Mutating a nanobody against a molybdopterin synthase sulfur carrier subunit

The target, the molybdopterin synthase sulfur carrier subunit of Candidatus Schekmanbacteria: MKVQVHLFANLVKYAPEGRNPFSVKLKPGACVKDLIRHLGIPPEQGKIILVNGRHSNEDTALSEGDEVVFMTLVEGG

The starting nanobody: QVQLQESGGGLVQAGGSLRLSCAASERSSGLLFEGWFRQAPGREREFLAQIAVRNGQPYYAESVKDRTTISRDNAKNTVYLEMNNLNADDTGIYFCAALYLLDSSGRRARVYWGQGTQVTVSS

Modelled complex:
């Protein structure tokens, strides 16, 4: 399955070859944690996760065509 | 619905400078990030710069950080991109994008894109 990923804030450094947004091919049944591992984002890196515009977590299941946003915390928010 | 309007594109001579503007149609406390991307023919969209709206913190792609500045005029709800020392590899369509919160709880957000503005660098 393919998902579209968009990186913000300090996470822009994980954009493959500077591409942002970009598509990622994952195995059927993959979750956000599998995507994080695929991108090489350290598990201790604090991040906000959005799936299809909704706040989510690492255990959220992904489906074909999902849009995933990762960002670090924004001050004052 | 948020609408983003880029301006400032066109023909630029090599060695020259690019100055783009992106005006957003709505003022919103939910605007988190605003940024600039570009797409050369036959390539995928490339990140250039973005700015956290609340505190003005900029973020730059390593490939352009030495000649690029992003800034924002909060009163005009407009983000700017300045890029110097242009060359032919800078030719492409330049897009503005914005990440907005859609509700007061912060549980929903969306990325909005402008239509893009063509920049062509000639010698």
């Amino acid at each position: 399955m393919k998902v579209q990923v968009h990186l913000f804030a300090n996470l822009v450094k994980y954009a493959p070859e500077g591409r942002n947004p970009f598509s990622v091919k994952l195995k059927p049944g993959a979750c956000v944690k599998d995507l994080i591992r695929h991108l090489g984002i350290p598990p201790e890196q604090g991040k906000i996760i959005l799936v299809n515009g909704r706040h989510s977590n690492e255990d959220t299941a992904l489906s074909e065509g999902d849009e995933v946003v990762f960002m670090t915390l924004v001050e004052g928010g | 619905q948020v609408q983003l309007q880029e301006s400032g594109g066109g023909l630029v001579q090599a060695g020259g400078s690019l100055r783009l503007s992106c005006a957003a149609s709505e003022r919103s406390s939910g605007l988190l990030f605003e940024g600039w991307f570009r797409q050369a023919p036959g390539r995928e969209r490339e990140f250039l710069a973005q700015i956290a709206v609340r505190n003005g913190q900029p973020y730059y792609a390593e490939s352009v950080k030495d000649r690029t500045t992003i800034s924002r005029d909060n009163a005009k709800n407009t983000v700017y991109l300045e890029m110097n020392n242009l060359n032919a590899d800078d030719t492409g369509i330049y897009f503005c994008a914005a990440l907005y919160l859609l509700d007061s709880s912060g549980r929903r957000a969306r990325v909005y894109w402008g239509q893009g503005t063509q920049v062509t660098v000639s010698s």

The site takes in the target's strand residues His6, Phe8 and Met71, the helical Val12, and loops around Ala9, Asn20, His55 and Val74. The nanobody meets it with all three CDRs and part of its framework. Residues are numbered sequentially along each chain, not by an antibody scheme, and belong to the nanobody unless marked as the target's. Every structure and binding effect here is a model's prediction, not a laboratory measurement. Each variant is compared with its parent, the best design up to that point.

1. What does Tyr59Trp do in CDR2? Result: the variant is more likely to bind, by the model, and becomes the parent. Tyrosine rests on target Ala9 and Asn10. Tryptophan keeps both contacts, reaches target Val12 and forms a hydrogen bond with target Asn10. Its larger ring and NH donor plausibly suit this partly polar patch, outweighing the loss of two framework contacts, Phe37 with target His6 and Phe47 with target Asn20.

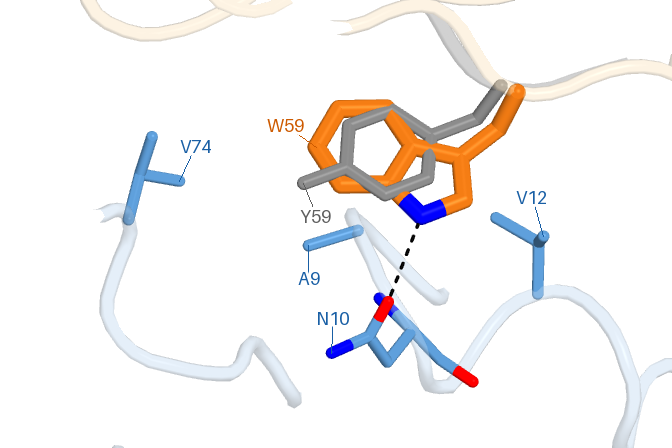
Tyr59Trp beside target Ala9, Asn10, Val12 and Val74, with the old side chain gray, the new one orange and the target blue. Throughout, dashed lines are the polar contacts of just the one model drawn; a bond that most other predictions lack is treated as absent in the text.

2. How does Gln50Glu, also in CDR2, fare? Result: it is predicted to destabilize the complex greatly, and is dropped. Both side chains lie against target Phe8 and hydrogen-bond to the backbone of target Ala9, so the contacts do not explain the loss. Burying a charge may be costly in this parent.

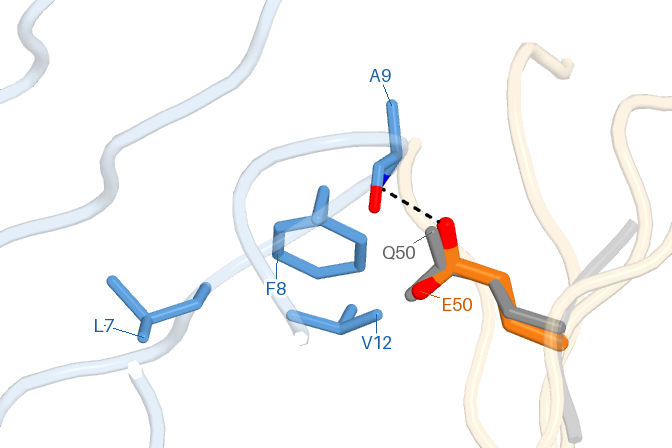
Gln50Glu with target Leu7, Phe8, Ala9 and Val12.

3. What follows from Leu32Asn and Phe33Arg in CDR1, with Arg107Lys and Arg108Ala in CDR3? Result: the predicted effect is strongly negative, and the model cannot place the nanobody reliably. In the parent, Leu32 grazes target Met71, while Phe33 covers target Phe8, Ala9, Met71 and Val74. A charge on that hydrophobic surface is a likely culprit, though four simultaneous mutations leave this open.

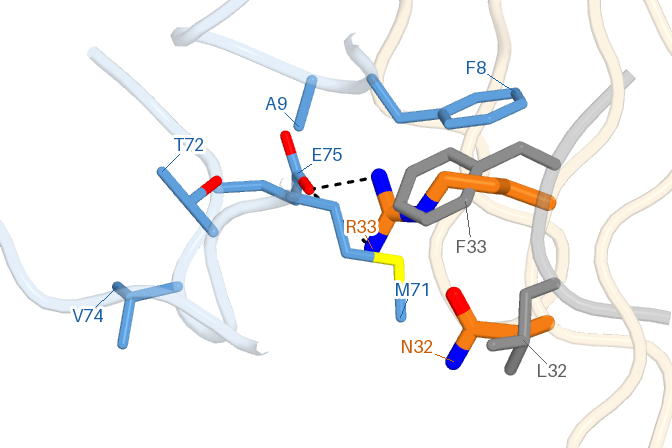
Phe33Arg and Leu32Asn near target Phe8, Ala9, Met71 and Val74.

4. What about Leu32Arg, Arg54Lys, Leu99Pro and Val111Asp together? Result: by the model, this variant is far less likely to bind, and no dependable pose emerges. In the parent's CDR3, Leu99 sits on target Phe8 and Met71, and Val111 also meets target Phe8. Proline could distort the loop, and aspartate is a poor partner for an aromatic face, but neither is tested alone.

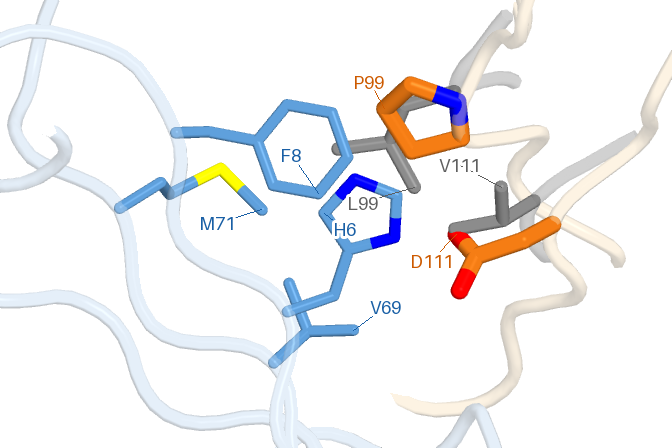
Val111Asp and Leu99Pro overlaid on the parent's pose, with target His6, Phe8, Val69 and Met71.

5. How does the complex respond to Phe33Asn, Leu99Phe and Arg107Ile? Result: a large destabilization is predicted, with the binding geometry unresolved. The parent's Phe33 and Leu99 share target Phe8 and Met71. Making one small and polar while enlarging the other may spoil their joint fit.

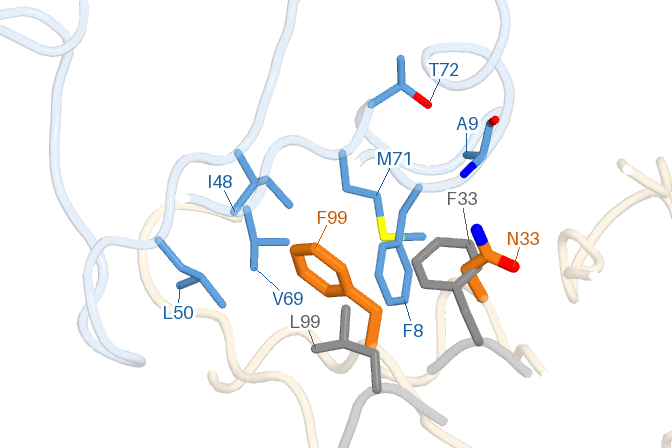
Phe33Asn and Leu99Phe near target Phe8, Ala9, Val69 and Met71.

6. What does Gln50Arg do by itself? Result: the predicted effect is strongly negative, and the model finds no convincing arrangement. Glutamine fits against target Phe8 while bonding to the backbone of target Ala9. Arginine is longer and positively charged, and probably cannot reproduce that fit.

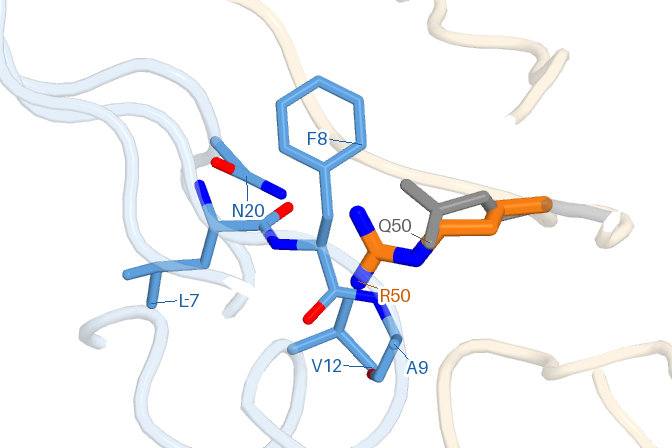
Gln50Arg overlaid on the parent's pose, with target Phe8, Ala9, Val12 and Asn20.

7. What happens with Leu32Met, Gln50Tyr, Ala109Asp and Val111Tyr? Result: binding becomes much less likely, by the model, and the pose is uncertain. Two tyrosines replace smaller residues that touch target Phe8, so crowding is one possible cause. Aspartate also adds a charge where Ala109 makes a backbone hydrogen bond with target Gly53.

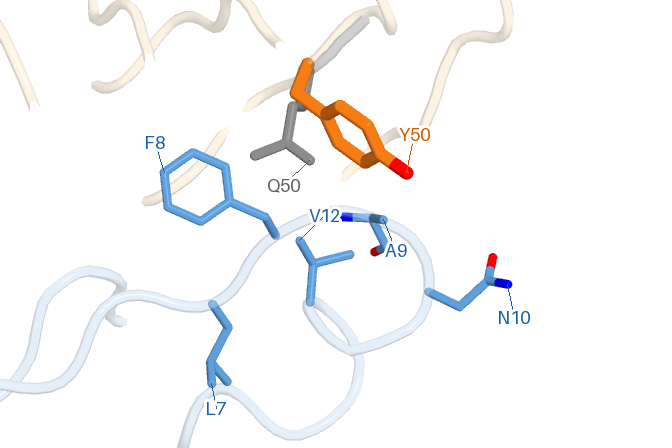
Gln50Tyr overlaid on the parent's pose, with target Leu7, Phe8, Ala9 and Asn10.

8. What is the effect of Phe33Pro alone? Result: it is predicted to destabilize the complex severely, leaving no trustworthy pose. This isolates position 33. Proline lacks the reach to cover target Phe8, Ala9, Met71 and Val74 as phenylalanine does, and it may also bend CDR1.

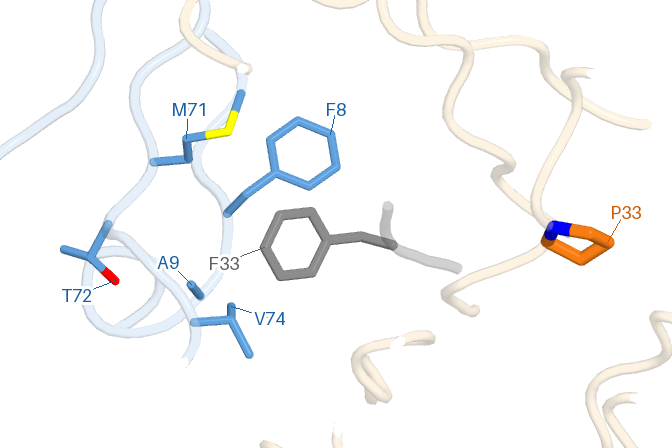
Phe33Pro overlaid on the parent's pose, with target Phe8, Ala9, Met71 and Val74.

9. How do Phe33Tyr, Gln50Trp, Arg54Leu and Ala109Trp fare as a set? Result: the predicted effect is large and negative, with no reliable placement. Positions 33 and 50 both border target Phe8 in the parent, and enlarging both may overfill that space. With so much changed, we cannot judge tyrosine at 33 separately.

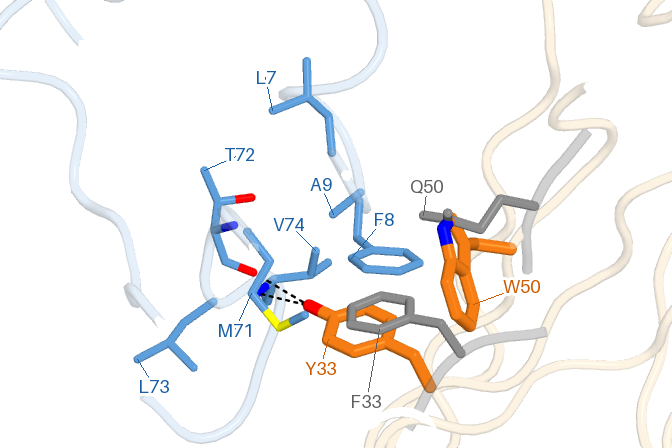
Phe33Tyr and Gln50Trp near target Phe8, Ala9, Met71 and Val74.

10. What comes of Phe33Asn, Arg108Leu and Ala109Val? Result: the variant is much less likely to bind, by the model, which settles on no clear pose. Arg108 lies against target Arg54, so leucine removes a possible repulsion between like charges. Any benefit may be swamped by the loss of the Phe33 ring, as variant 8 would suggest.

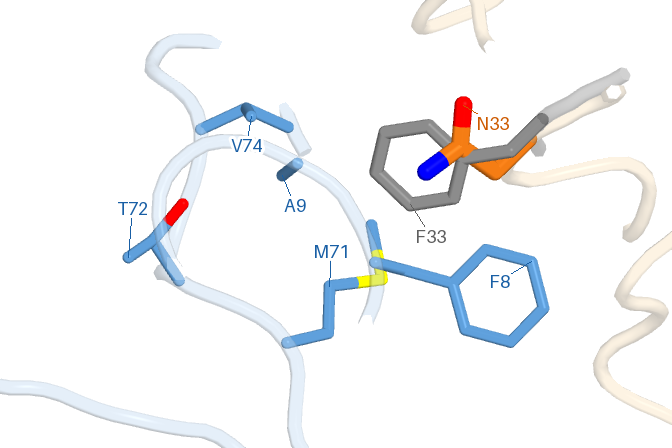
Phe33Asn with target Phe8, Ala9, Met71, Thr72 and Val74.

11. What do Gln50Glu, Arg54Ala, Gly106Asp and Arg107Phe do together? Result: they are predicted to stabilize the complex, and all four pass into the new parent. In CDR3, Gly106 only brushes target His55, whereas Asp106 forms a salt bridge with target Arg54. Phe107 packs against target His55, where arginine made a backbone hydrogen bond. In CDR2, Ala54 gives up the contact with target Gly76, and Glu50 keeps glutamine's contacts. Charge pairing and ring packing plausibly drive the gain, though no single mutation can be credited. Since Gln50Glu alone is unfavorable, its companions either outweigh or relieve its cost.

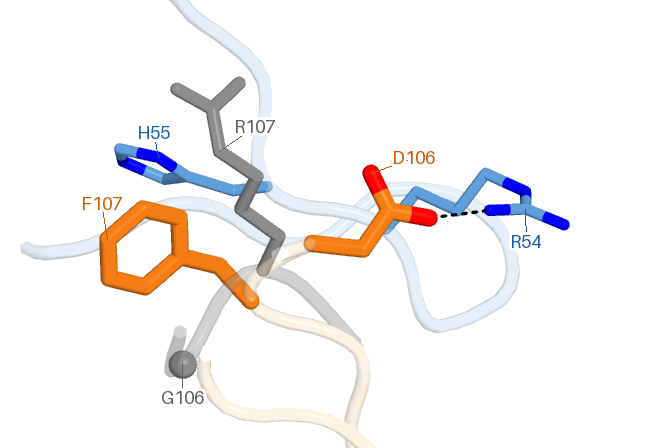
Arg107Phe and Gly106Asp beside target Arg54 and His55.

12. What if Glu50Gln and Trp59Tyr are combined with Phe107Leu and Arg108Val? Result: the predicted effect is negative, so the parent stays. Gln50 makes the same contacts as glutamate. Leu107 touches target Leu50 and His55 and regains the backbone hydrogen bond, while Val108 only skims target Gly53 and Arg54. Tyr59 loses target Val12 and the hydrogen bond to target Asn10, which may account for the decline.

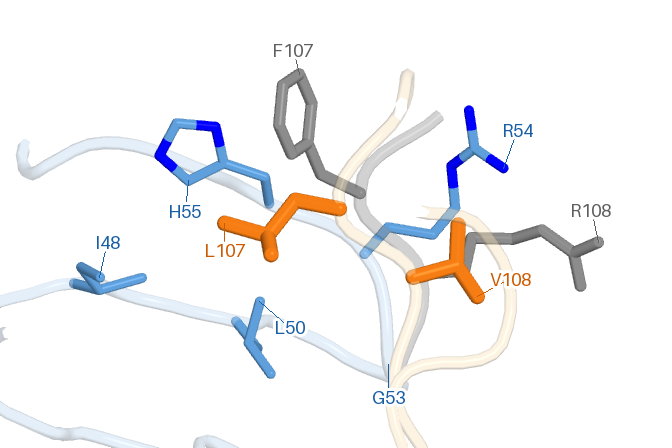
Phe107Leu and Arg108Val near target Leu50, Gly53, Arg54 and His55.

13. And Trp59Tyr on its own? Result: it is predicted to destabilize the complex greatly. Tyrosine again stays on target Ala9 and Asn10 but loses the hydrogen bond and the reach to target Val12, mirroring variant 1. The milder decline in variant 12 suggests that its other three mutations, taken together, partly compensate.

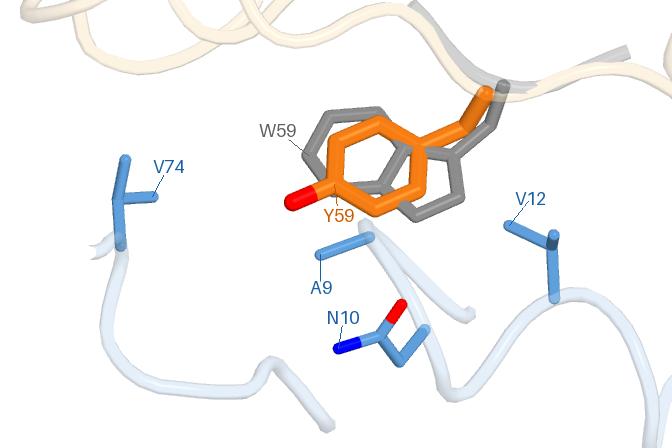
Trp59Tyr with target Ala9, Asn10, Val12 and Val74.

14. What does Phe33Met do? Result: by the model, binding is far less likely, and no well-defined pose remains. Methionine is hydrophobic, but flexible and without a ring. The patch formed by target Phe8, Ala9, Met71 and Val74 seems to need a particular shape as well as a nonpolar partner.

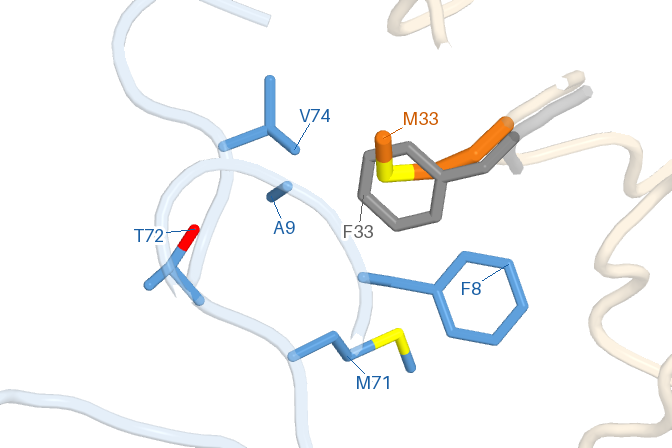
Phe33Met with target Phe8, Ala9, Met71, Thr72 and Val74.

15. How does Ser29Asp in CDR1 fare? Result: the predicted effect is about neutral, and the parent is kept. Neither serine nor aspartate makes a lasting contact with the target, so the added charge presumably faces solvent.

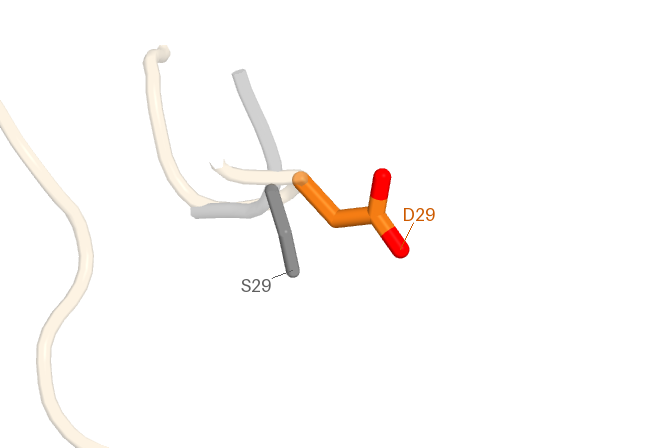
Ser29Asp, with no target residue close enough to draw.

16. What follows from Asn55Phe, Phe107Ser and Ala109Val? Result: a large destabilization is predicted, and the nanobody's position becomes uncertain. In the parent, Asn55 of CDR2 hydrogen-bonds to the backbone of target Glu75, which a phenylalanine side chain cannot do. Serine offers target His55 little to pack against, and valine adds bulk near target Gly53. Any of these could contribute.

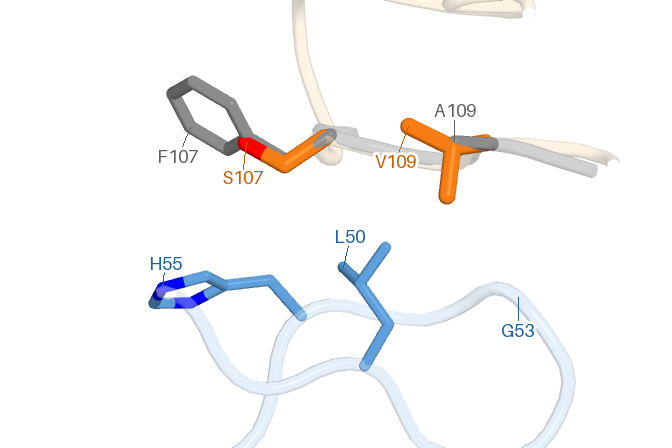
Phe107Ser and Ala109Val near target Leu50, Gly53 and His55.

17. What about Ser28Ala, Pro58Thr and Ser105Glu, one in each CDR? Result: the variant is more likely to bind, by the model, and becomes the parent with all three. None of these positions touches the target steadily, before or after, so direct contacts do not explain the gain. Altered loop shape or overall charge is a possibility.

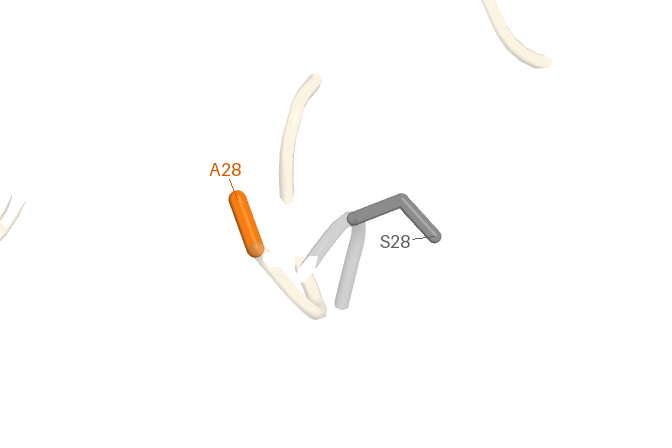
Ser28Ala, with no target residue near enough to show.

18. How does Phe33Met behave in this parent? Result: the predicted effect is again strongly negative. This time there is a pose to inspect: methionine keeps target Phe8 and Ala9 but loses target Val74. Trp59 also loses target Val12, and Phe107 loses the contact it has in this parent with target Met71. The ring at 33 therefore appears to support packing elsewhere in the interface.

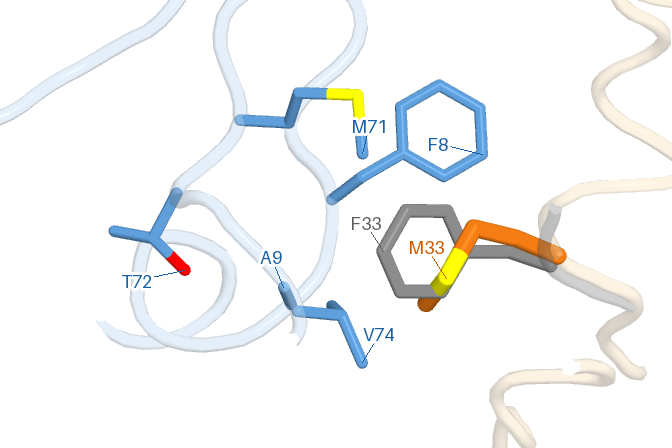
Phe33Met in this parent, with target Phe8, Ala9, Met71 and Val74.

19. What do Phe33Leu, Glu50Ile and Trp59Met do together? Result: they are predicted to destabilize the complex severely, with no credible pose. All three parent residues contact target Ala9. The replacements remove two aromatic rings and the groups that hydrogen-bond to target Ala9 and Asn10, and nonpolar character alone apparently cannot make up for them.

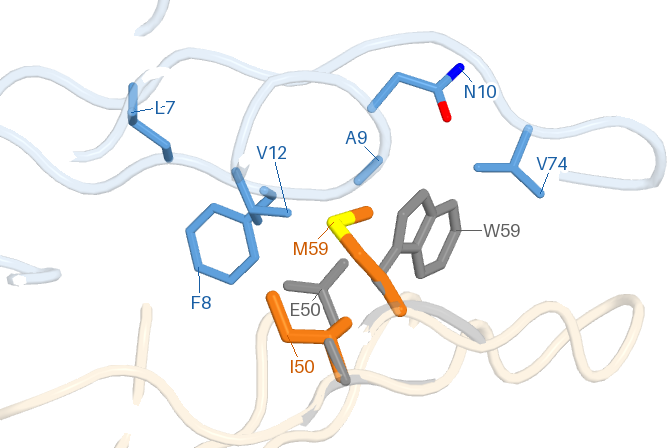
Trp59Met and Glu50Ile overlaid on the parent's pose, with target Phe8, Ala9, Asn10 and Val12.

The best design is variant 17, which carries Ser28Ala, Gln50Glu, Arg54Ala, Pro58Thr, Tyr59Trp, Ser105Glu, Gly106Asp and Arg107Phe. By the model it is far more likely to bind than the starting nanobody, although its interface is predicted with only moderate confidence.

Its sequence: QVQLQESGGGLVQAGGSLRLSCAASERASGLLFEGWFRQAPGREREFLAEIAVANGQTWYAESVKDRTTISRDNAKNTVYLEMNNLNADDTGIYFCAALYLLDSEDFRARVYWGQGTQVTVSS

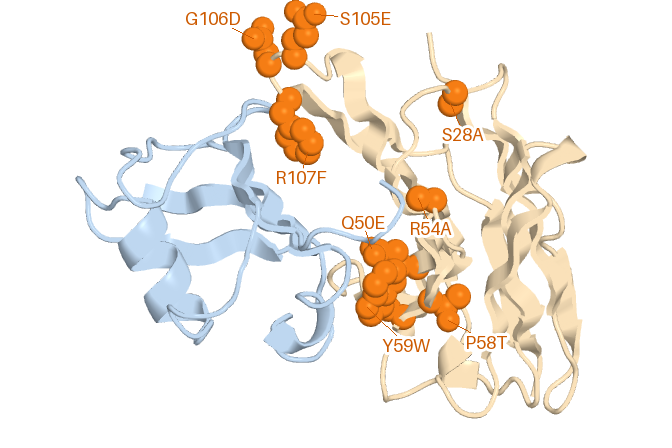
The whole final complex, with the target pale blue, the nanobody pale orange and the side chains that differ from the start as orange spheres.

What does this target want from a binder? The predictions favor, most clearly, two aromatic residues: Phe33 over target Phe8, Ala9 and Val74, and Trp59 on target Ala9, Val12 and Val74, with a hydrogen bond to target Asn10. Between them, position 50 seems to need a medium-sized polar side chain that bonds to the backbone of target Ala9, with glutamate favored only in combination.

On evidence from grouped mutations, the predictions also favor nonpolar Leu99 and Val111 on target Phe8, a small Ala109 beside target Gly53, and Phe107, which finally packs on target Ile48, Leu50, His55 and Met71. An acid at 106 may help near target Arg54, though that salt bridge is not among the final contacts. The framework, never mutated, adds a salt bridge from Glu44 to target Arg19, backbone bonds from Arg45 and Phe47, and packing from Phe37 and Trp113.

The changes to avoid, by these predictions, are removing the ring at 33, returning to tyrosine at 59, placing arginine at 50, and making several bulky or charged substitutions at once around target Phe8.